# Fitting an antibody to an FMN-binding domain

How does an antibody grip a surface where charged side chains and exposed backbone lie beside hydrophobic patches? Burying the patches is favorable, but polar groups that lose their water need new partners. That is the problem at this site on an FMN-binding domain-containing protein from Actinomycetes. All structures and outcomes here are computed, not measured, and real binding may differ.

Target sequence: MPGTGGSTSPSTSGSASRTVTGDAVDTRWGPVQVQLTVAGGKITDVQVVEYPANNGRDQEINAQALPVLVQETLSAQSARIDMVSGATVTSDGYIGSLQSALDRAGL

Starting antibody Fv: VH: EVQLAESGGGLVQPGGSLRLSCAASGFKFGTLSTHWVRQVTGNGLEWVSTIFITGETQYSDSVKGRFTVSRENAKNALFLQINGLRAGDTAVYYCARDPPRRLEEKQLWGRGTLVTVSS VL: DIQMTQSPSSLSASLGDRVTITCRASQTIYYDLNWYQQKPGKAPKLLIYGSANLKIGVPSRFSGSGSGTDFTLTISSLQPEDFATYYCQQDEVDEPYTFGQGTRLEIK

The predicted pose of the binder on its target:
Amino acid sequence: MPGTGGSTSPSTSGSASRTVTGDAVDTRWGPVQVQLTVAGGKITDVQVVEYPANNGRDQEINAQALPVLVQETLSAQSARIDMVSGATVTSDGYIGSLQSALDRAGL
Amino acid sequence: EVQLAESGGGLVQPGGSLRLSCAASGFKFGTLSTHWVRQVTGNGLEWVSTIFITGETQYSDSVKGRFTVSRENAKNALFLQINGLRAGDTAVYYCARDPPRRLEEKQLWGRGTLVTVSS
Amino acid sequence: DIQMTQSPSSLSASLGDRVTITCRASQTIYYDLNWYQQKPGKAPKLLIYGSANLKIGVPSRFSGSGSGTDFTLTISSLQPEDFATYYCQQDEVDEPYTFGQGTRLEIK
Repeated sequence: MPGTGGSTSPSTSGSASRTVTGDAVDTRWGPVQVQLTVAGGKITDVQVVEYPANNGRDQEINAQALPVLVQETLSAQSARIDMVSGATVTSDGYIGSLQSALDRAGL
Repeated sequence: EVQLAESGGGLVQPGGSLRLSCAASGFKFGTLSTHWVRQVTGNGLEWVSTIFITGETQYSDSVKGRFTVSRENAKNALFLQINGLRAGDTAVYYCARDPPRRLEEKQLWGRGTLVTVSS
Repeated sequence: DIQMTQSPSSLSASLGDRVTITCRASQTIYYDLNWYQQKPGKAPKLLIYGSANLKIGVPSRFSGSGSGTDFTLTISSLQPEDFATYYCQQDEVDEPYTFGQGTRLEIK
């Protein structure tokens, strides 16, 4: 797609795979950080590289919630995804980090 | 230095409305979840509303449908629109911010603003 | 919402006394229980987080315990500056914050 851009920086898109890491977003339970793999202007993989894991309860909640958030991300190709019931704090941090990664990726 | 300051309280008649404001210095709203909490004089604290980093909101059952929390990141301000006020809404209203990590930084509180509902 | 019930609602005690305040949640909140101290005209001050963790700067005479639904704040030897109102507050991951009704601690 050609850019319409005047005085703005030209759009670039890589067809090669690249990894883009979002901000580590603070929550009251600890930071959440998302890393995207992007190819062809699409998110091809999502890895949650940091999340609350301070005790067995955190680990149980996030083992259920993180795969759902990842699947929602891959399906929506955006940060406009639903929070996961039972994991609102982790979802909040995930979405914040995801948005920052998308911004860095130009998506 | 990190601070919160509430304003906009006052005397209002039942059924009336006020808009409370919370100004932040030393951090930006939207980087952590923030809350409104109220306290009736001589009584307990009651959580009122939360606005998450994402902008999603939660309300206590006692205020749903009457109160609206919002955030204006460009102004670095948090607001609570309080409508349909009743005698039971008379309280000092605090804004508060989640700690970045609950172990080492305190939940940050403002000094409060008084709302009085009386006929 | 999770209901938090404190006991007692008020308490009179002498300097040097051991004081115990309890807090009960209407459903499990695991260890997600904080204790606050509030003096008149001031915002609440965090004492204990995560049921039993003493915030830095808080005197060691304060301690917390409990898990699940039943929690306790203890002051081992009451000092003049400890006369205040104490609140428990749950912050379970997916629930709105809720506070106990408070316990007013007075000098006898």

Numbering is sequential along each chain, and antibody residues are labeled VH or VL. At the start, CDR-H2 meets target Met83 and the helix bearing Thr88, Asp92 and Ile95. CDR-H3 and CDR-L3 approach the target loop containing Asp26, Thr27, Arg28 and Trp29. Each mutant is made from the current lead and compared with it.

## Contacts across the loop and helix

The first mutant combines VH T31I with VL Y97N and is a poorer predicted binder than the starting design. VH Thr31 only grazes target Asp26, while VL Tyr97 rests against target Arg28. Aromatic rings suit arginine's flat guanidinium group, so losing the ring may matter, but the mutant cannot be placed reliably and neither mutation is isolated.

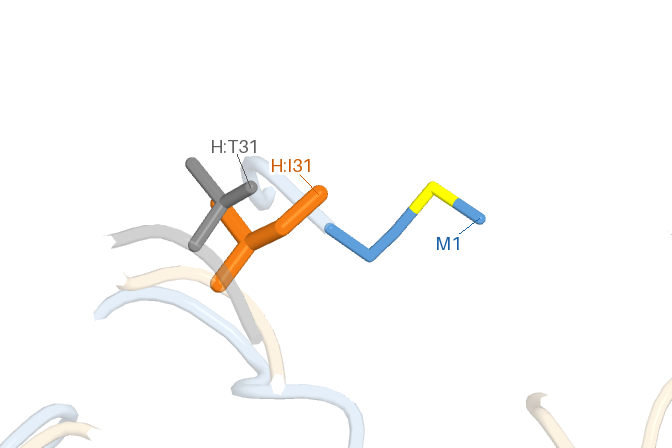
VH T31I is shown with target Met1, with the old side chain gray, the new one orange and the target blue. These views use one predicted model apiece and draw its polar contacts as dashes; the text goes by what most predictions agree on, which may be fewer bonds.

VH F52T with VL D91Q is predicted to destabilize the complex. VH Phe52 lies against target Thr88 and Asp92, whereas VL Asp91 has only marginal contact with target Arg28 and Trp29. A small threonine probably covers less of the helix than phenylalanine, although the new contacts are unresolved.

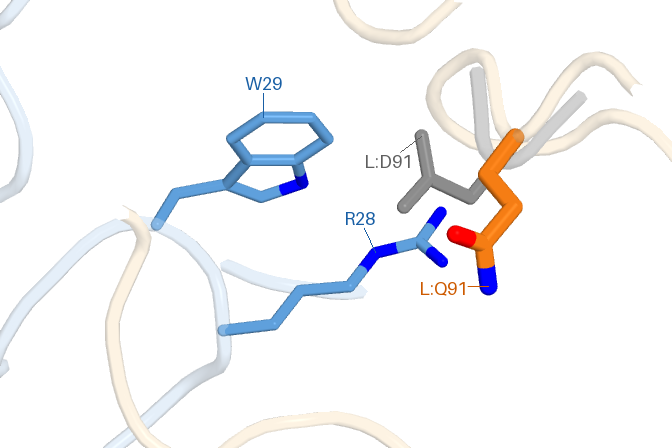
VL D91Q is shown with target Arg28 and Trp29.

VH T54V, made alone, is predicted to be beneficial, and this mutant becomes the current lead. Valine has nearly threonine's shape, with a methyl in place of the hydroxyl. It keeps the backbone hydrogen bond to target Asp92 and the packing against Asp92 and Ile95, but loses contact with Met83. Elsewhere, VL Asp91 settles against target Trp29. A fully nonpolar side chain plausibly makes a better neighbor for target Ile95.

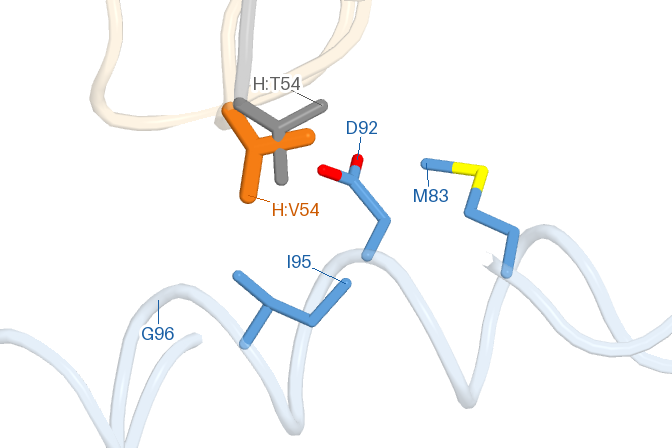
VH T54V is shown with target Met83, Asp92, Ile95 and Gly96.

## Around target Arg28 and Trp29

The mutant carrying VH R101M and VL D94A is predicted to bind more weakly. In the current lead, VH Arg101 pairs its backbone with that of target Thr27 and leans on Arg28 and Trp29. VL Asp94 hydrogen-bonds to the backbone of target Gly86. Alanine lacks a side-chain acceptor for that bond and methionine removes a charge, but without a dependable structure the cause stays open.

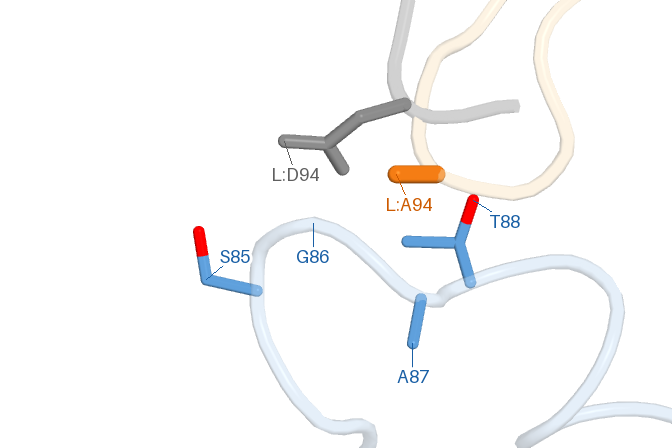
VL D94A is shown with target Ser85, Gly86, Ala87 and Thr88.

Together, VL Y30G and VL D91L give a far better predicted binder, and both are carried forward. VL Tyr30 touches target Arg57, whereas the glycine has no consistent partner. VL Leu91 keeps the aspartate's backbone hydrogen bond to target Arg28, adds one to Trp29, and shifts its packing from Trp29 to Arg28.

The surroundings also reorganize. VH Arg102 gains a backbone-to-backbone bond with target Arg28, contact with Trp29 and a salt bridge to Asp58. Meanwhile, VL Asp32 leaves target Trp29, and the hydrogen bonds from VL Asp94 to target Gly86 and from VL Tyr97 to target Arg28 disappear. Removing a bulky ring and a charge that is costly to bury may let the loop seat better, but the credit belongs to the pair.

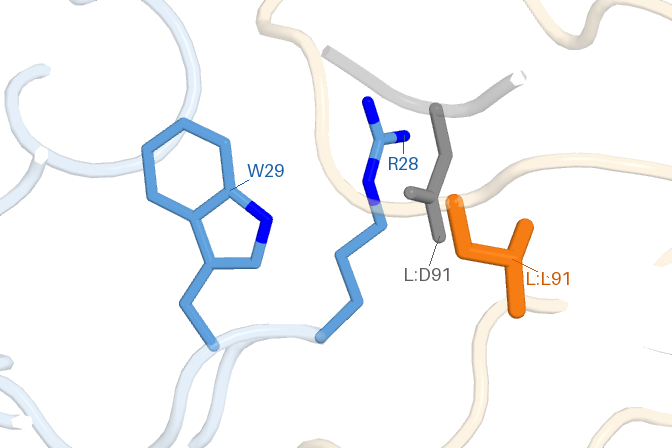
VL D91L is shown with target Arg28 and Trp29.

## CDR-H3 and neighboring loops

VH R101P with VL L91D is predicted to be strongly deleterious. Before mutation, VH Arg101 makes a backbone bond to target Thr27, and VL Leu91 does likewise with Arg28 and Trp29. Proline lacks a backbone NH and restricts loop shape, while aspartate returns a charge to VL position 91. Either could disturb these bonds, and no clear binding arrangement emerges.

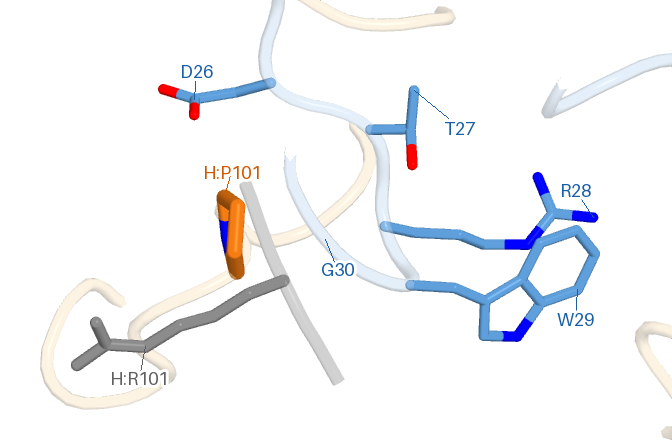
VH R101P is shown with the target loop from Asp26 to Gly30.

Pairing VH I53T with VH R101P produces a much poorer predicted binder. VH Ile53 normally contacts target Val25 and Asp92, so this mutant trims a hydrophobic side chain while also constraining the backbone that meets target Thr27. Its position on the target is uncertain.

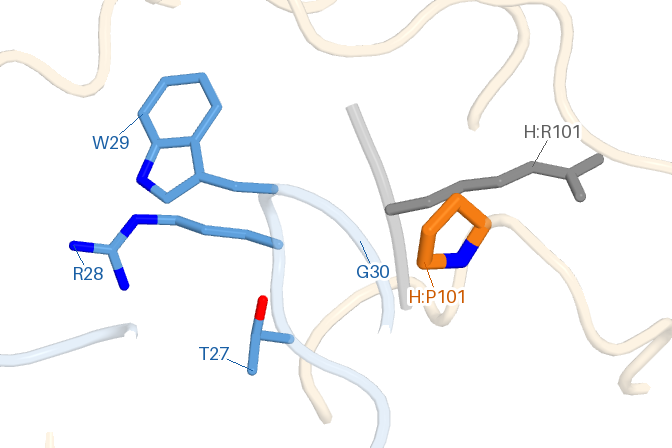
VH R101P is shown with target Thr27, Arg28, Trp29 and Gly30.

VH T31N plus VH P99D is predicted to destabilize the complex greatly. VH Thr31 merely brushes target Asp26, and VH Pro99 sits against Arg28. An aspartate near arginine looks attractive, but no trustworthy structure supports a salt bridge. Proline's rigidity may help shape CDR-H3 here, though its effect is not isolated.

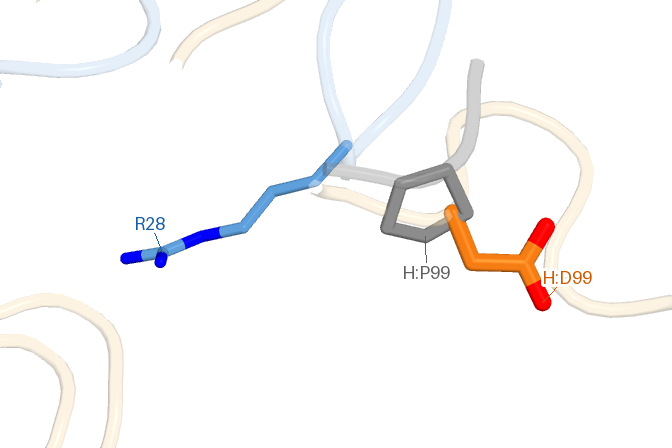
VH P99D is shown with target Arg28.

With VH F52Y and VH R101P, the antibody is predicted to bind far more weakly. VH Phe52 now covers target Met83, Thr88 and Asp92, and tyrosine adds a hydroxyl to that ring. The mutant's contacts cannot be assigned. Proline opposite target Thr27 is a recurring suspect, but the tyrosine could also contribute.

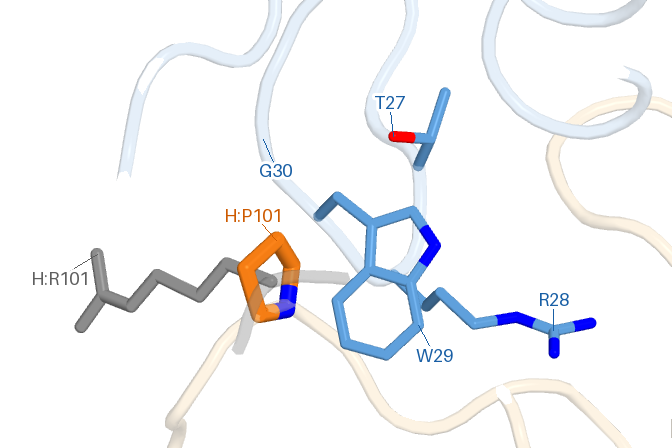
VH R101P is shown with the target loop from Thr27 to Gly30.

## CDR-H2 and the surface around target Met83

The combination of VH I53T and VH E56Y is predicted to be deleterious. VH Thr53 retains the backbone bond to target Asp92 and adds a further hydrogen bond to it, but loses isoleucine's contact with Val25. VH Tyr56 touches target Met83, as the glutamate does. A reasonable inference is that the new hydrogen bond does not repay the lost hydrophobic packing.

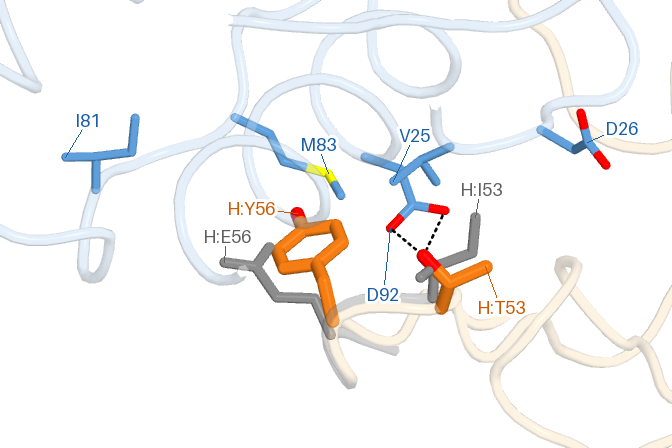
VH I53T and VH E56Y are shown with target Val25, Asp26, Ile81, Met83 and Asp92.

VH F52Y alongside VH P100T yields a far poorer predicted binder. The original residues meet different regions: VH Phe52 the helix and target Met83, and VH Pro100 target Asp26. The added ring hydroxyl may crowd its neighbors, or losing proline may loosen CDR-H3. The modeled complex is too uncertain to decide.

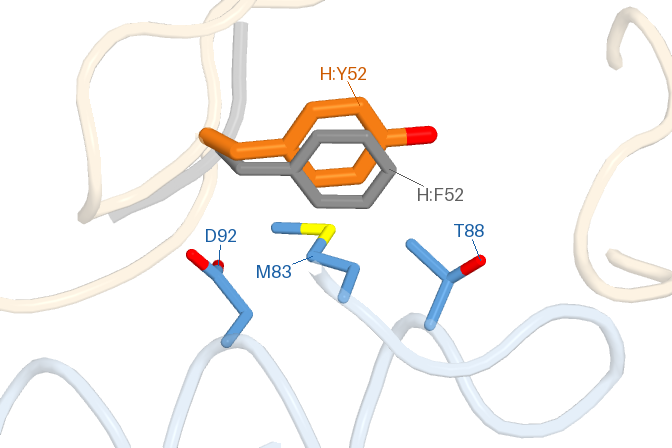
VH F52Y is shown with target Met83, Thr88 and Asp92.

VH F52Y with VL E92Y is predicted to destabilize the complex severely. VL Glu92 makes a backbone bond to target Trp29 and a hydrogen bond to Asn55, but lies near the like-charged Asp58. Tyrosine would remove that repulsion while risking the Asn55 bond. No reliable placement is found, and any benefit could be masked by the change to VH Phe52.

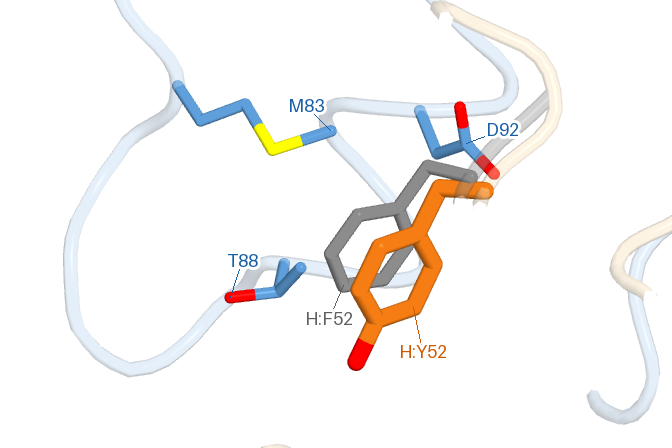
Target Met83, Thr88 and Asp92 are drawn with VH F52Y.

Making the adjacent mutations VH F52Y and VH I53T gives a much poorer predicted binder. Both add polarity where the current lead covers target Val25, Met83, Thr88 and Asp92, and the new contacts remain undetermined. Every mutant containing VH F52Y fares far worse, which suggests that the hydroxyl is poorly tolerated, although it is never tested alone.

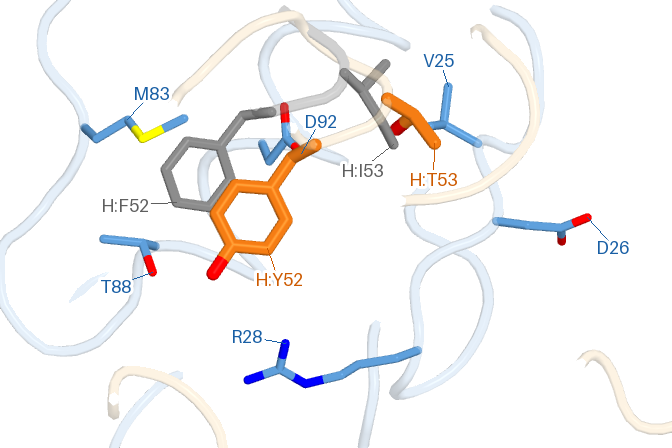
VH I53T and VH F52Y are laid onto the earlier design's pose, with target Val25, Asp26, Arg28, Met83, Thr88 and Asp92.

VH E56Y with VL V93T is predicted to stabilize the complex, and this mutant becomes the current lead. VH Tyr56 keeps the glutamate's contact with target Met83, reaches Ile95 and hydrogen-bonds to the backbone of Ile81. VL Thr93 preserves valine's backbone bond to target Arg28. The new contacts point to tyrosine, whose ring and hydroxyl suit a hydrophobic patch bordered by backbone. Yet it does not make them when paired with VH I53T, so its value may depend on its neighbors, and VL V93T may share the credit.

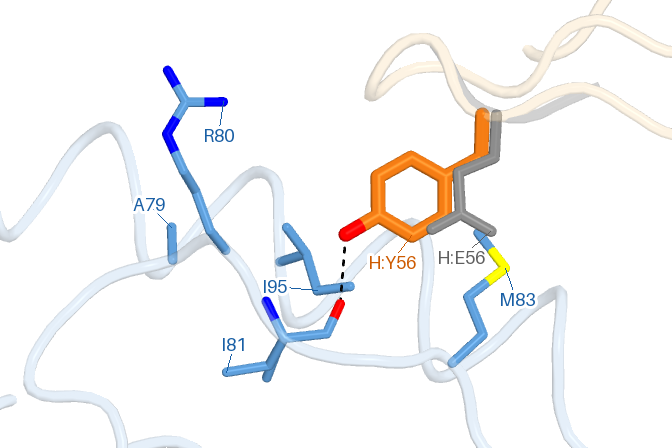
VH E56Y is shown with target Ala79, Arg80, Ile81, Met83 and Ile95.

## Backbone bonds along the target loop

The single mutation VL E95I is predicted to be deleterious. VL Glu95 makes a backbone hydrogen bond to target Arg28, which isoleucine hardly reaches. VL Glu92 also loses its bond to target Asn55, and VL Asp94 its contact with Trp29. A branched, nonpolar side chain seems to shift CDR-L3, illustrating how backbone contacts can depend on side-chain identity.

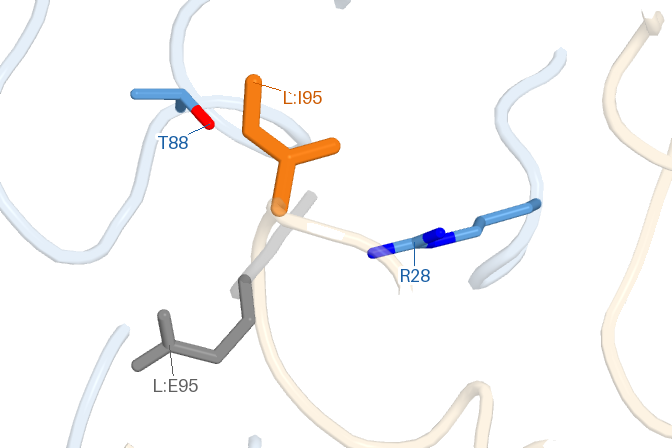
VL E95I is shown with target Arg28 and Thr88.

A mutant with VH R101P alone is predicted to bind far more weakly. In the current lead, VH Arg101 forms a salt bridge with target Asp26 and a backbone bond with Thr27, while proline only rests against Asp26. Also lost are VH Leu32's contact with target Asp26, VH Pro99's contact with Arg28 and VH Arg102's backbone bond to Arg28. This mutation is sufficient for a large penalty, probably because it removes both a charge and a backbone donor while distorting the loop.

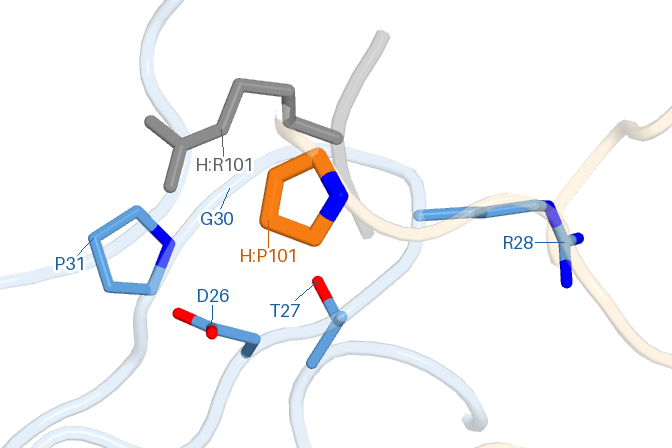
VH R101P is shown with target Asp26, Thr27, Arg28, Gly30 and Pro31.

## The whole interface

The best design carries VH T54V and E56Y with VL Y30G, D91L and V93T. It is a far better predicted binder than the starting antibody, and its interface is modeled with confidence.

Final sequence: VH: EVQLAESGGGLVQPGGSLRLSCAASGFKFGTLSTHWVRQVTGNGLEWVSTIFIVGYTQYSDSVKGRFTVSRENAKNALFLQINGLRAGDTAVYYCARDPPRRLEEKQLWGRGTLVTVSS VL: DIQMTQSPSSLSASLGDRVTITCRASQTIGYDLNWYQQKPGKAPKLLIYGSANLKIGVPSRFSGSGSGTDFTLTISSLQPEDFATYYCQQLETDEPYTFGQGTRLEIK

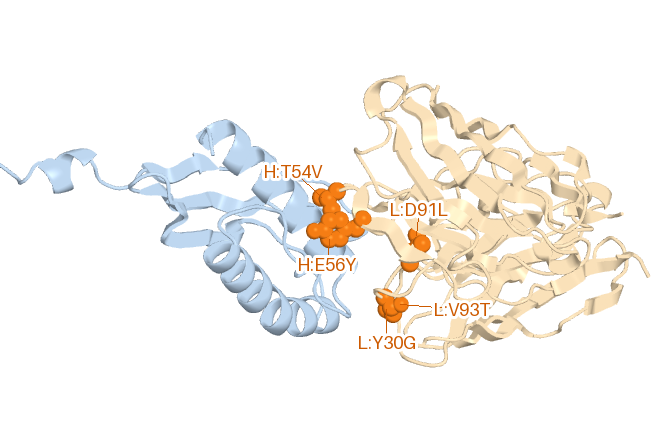
The final complex shows the target in pale blue and the antibody in pale orange, with mutated side chains as orange spheres.

Along the target's Asp26 to Trp29 loop, the predictions favor backbone hydrogen bonds supported by complementary charge. VH Asp98 pairs with target Arg28, VH Arg101 with Asp26, and VH Arg102 with nearby Asp58. VL Leu91, Glu92, Thr93 and Glu95 supply backbone bonds, with the leucine favored in combination with VL Gly30. VL Asp94 offers acceptors to the target backbone from Ala87 to Val89.

Around target Val25, Met83 and Ile95, the predictions favor nonpolar side chains at VH positions 52 to 54, with tyrosine at VH 56 accompanied by VL Thr93. VH Ser33 and the CDR-H2 backbone give target Asp92 its polar partners.

They argue most directly against proline at VH 101 and isoleucine at VL 95. Paired mutations also suggest, less certainly, avoiding polar replacements for VH Phe52 and Ile53 and keeping the prolines at VH 99 and 100.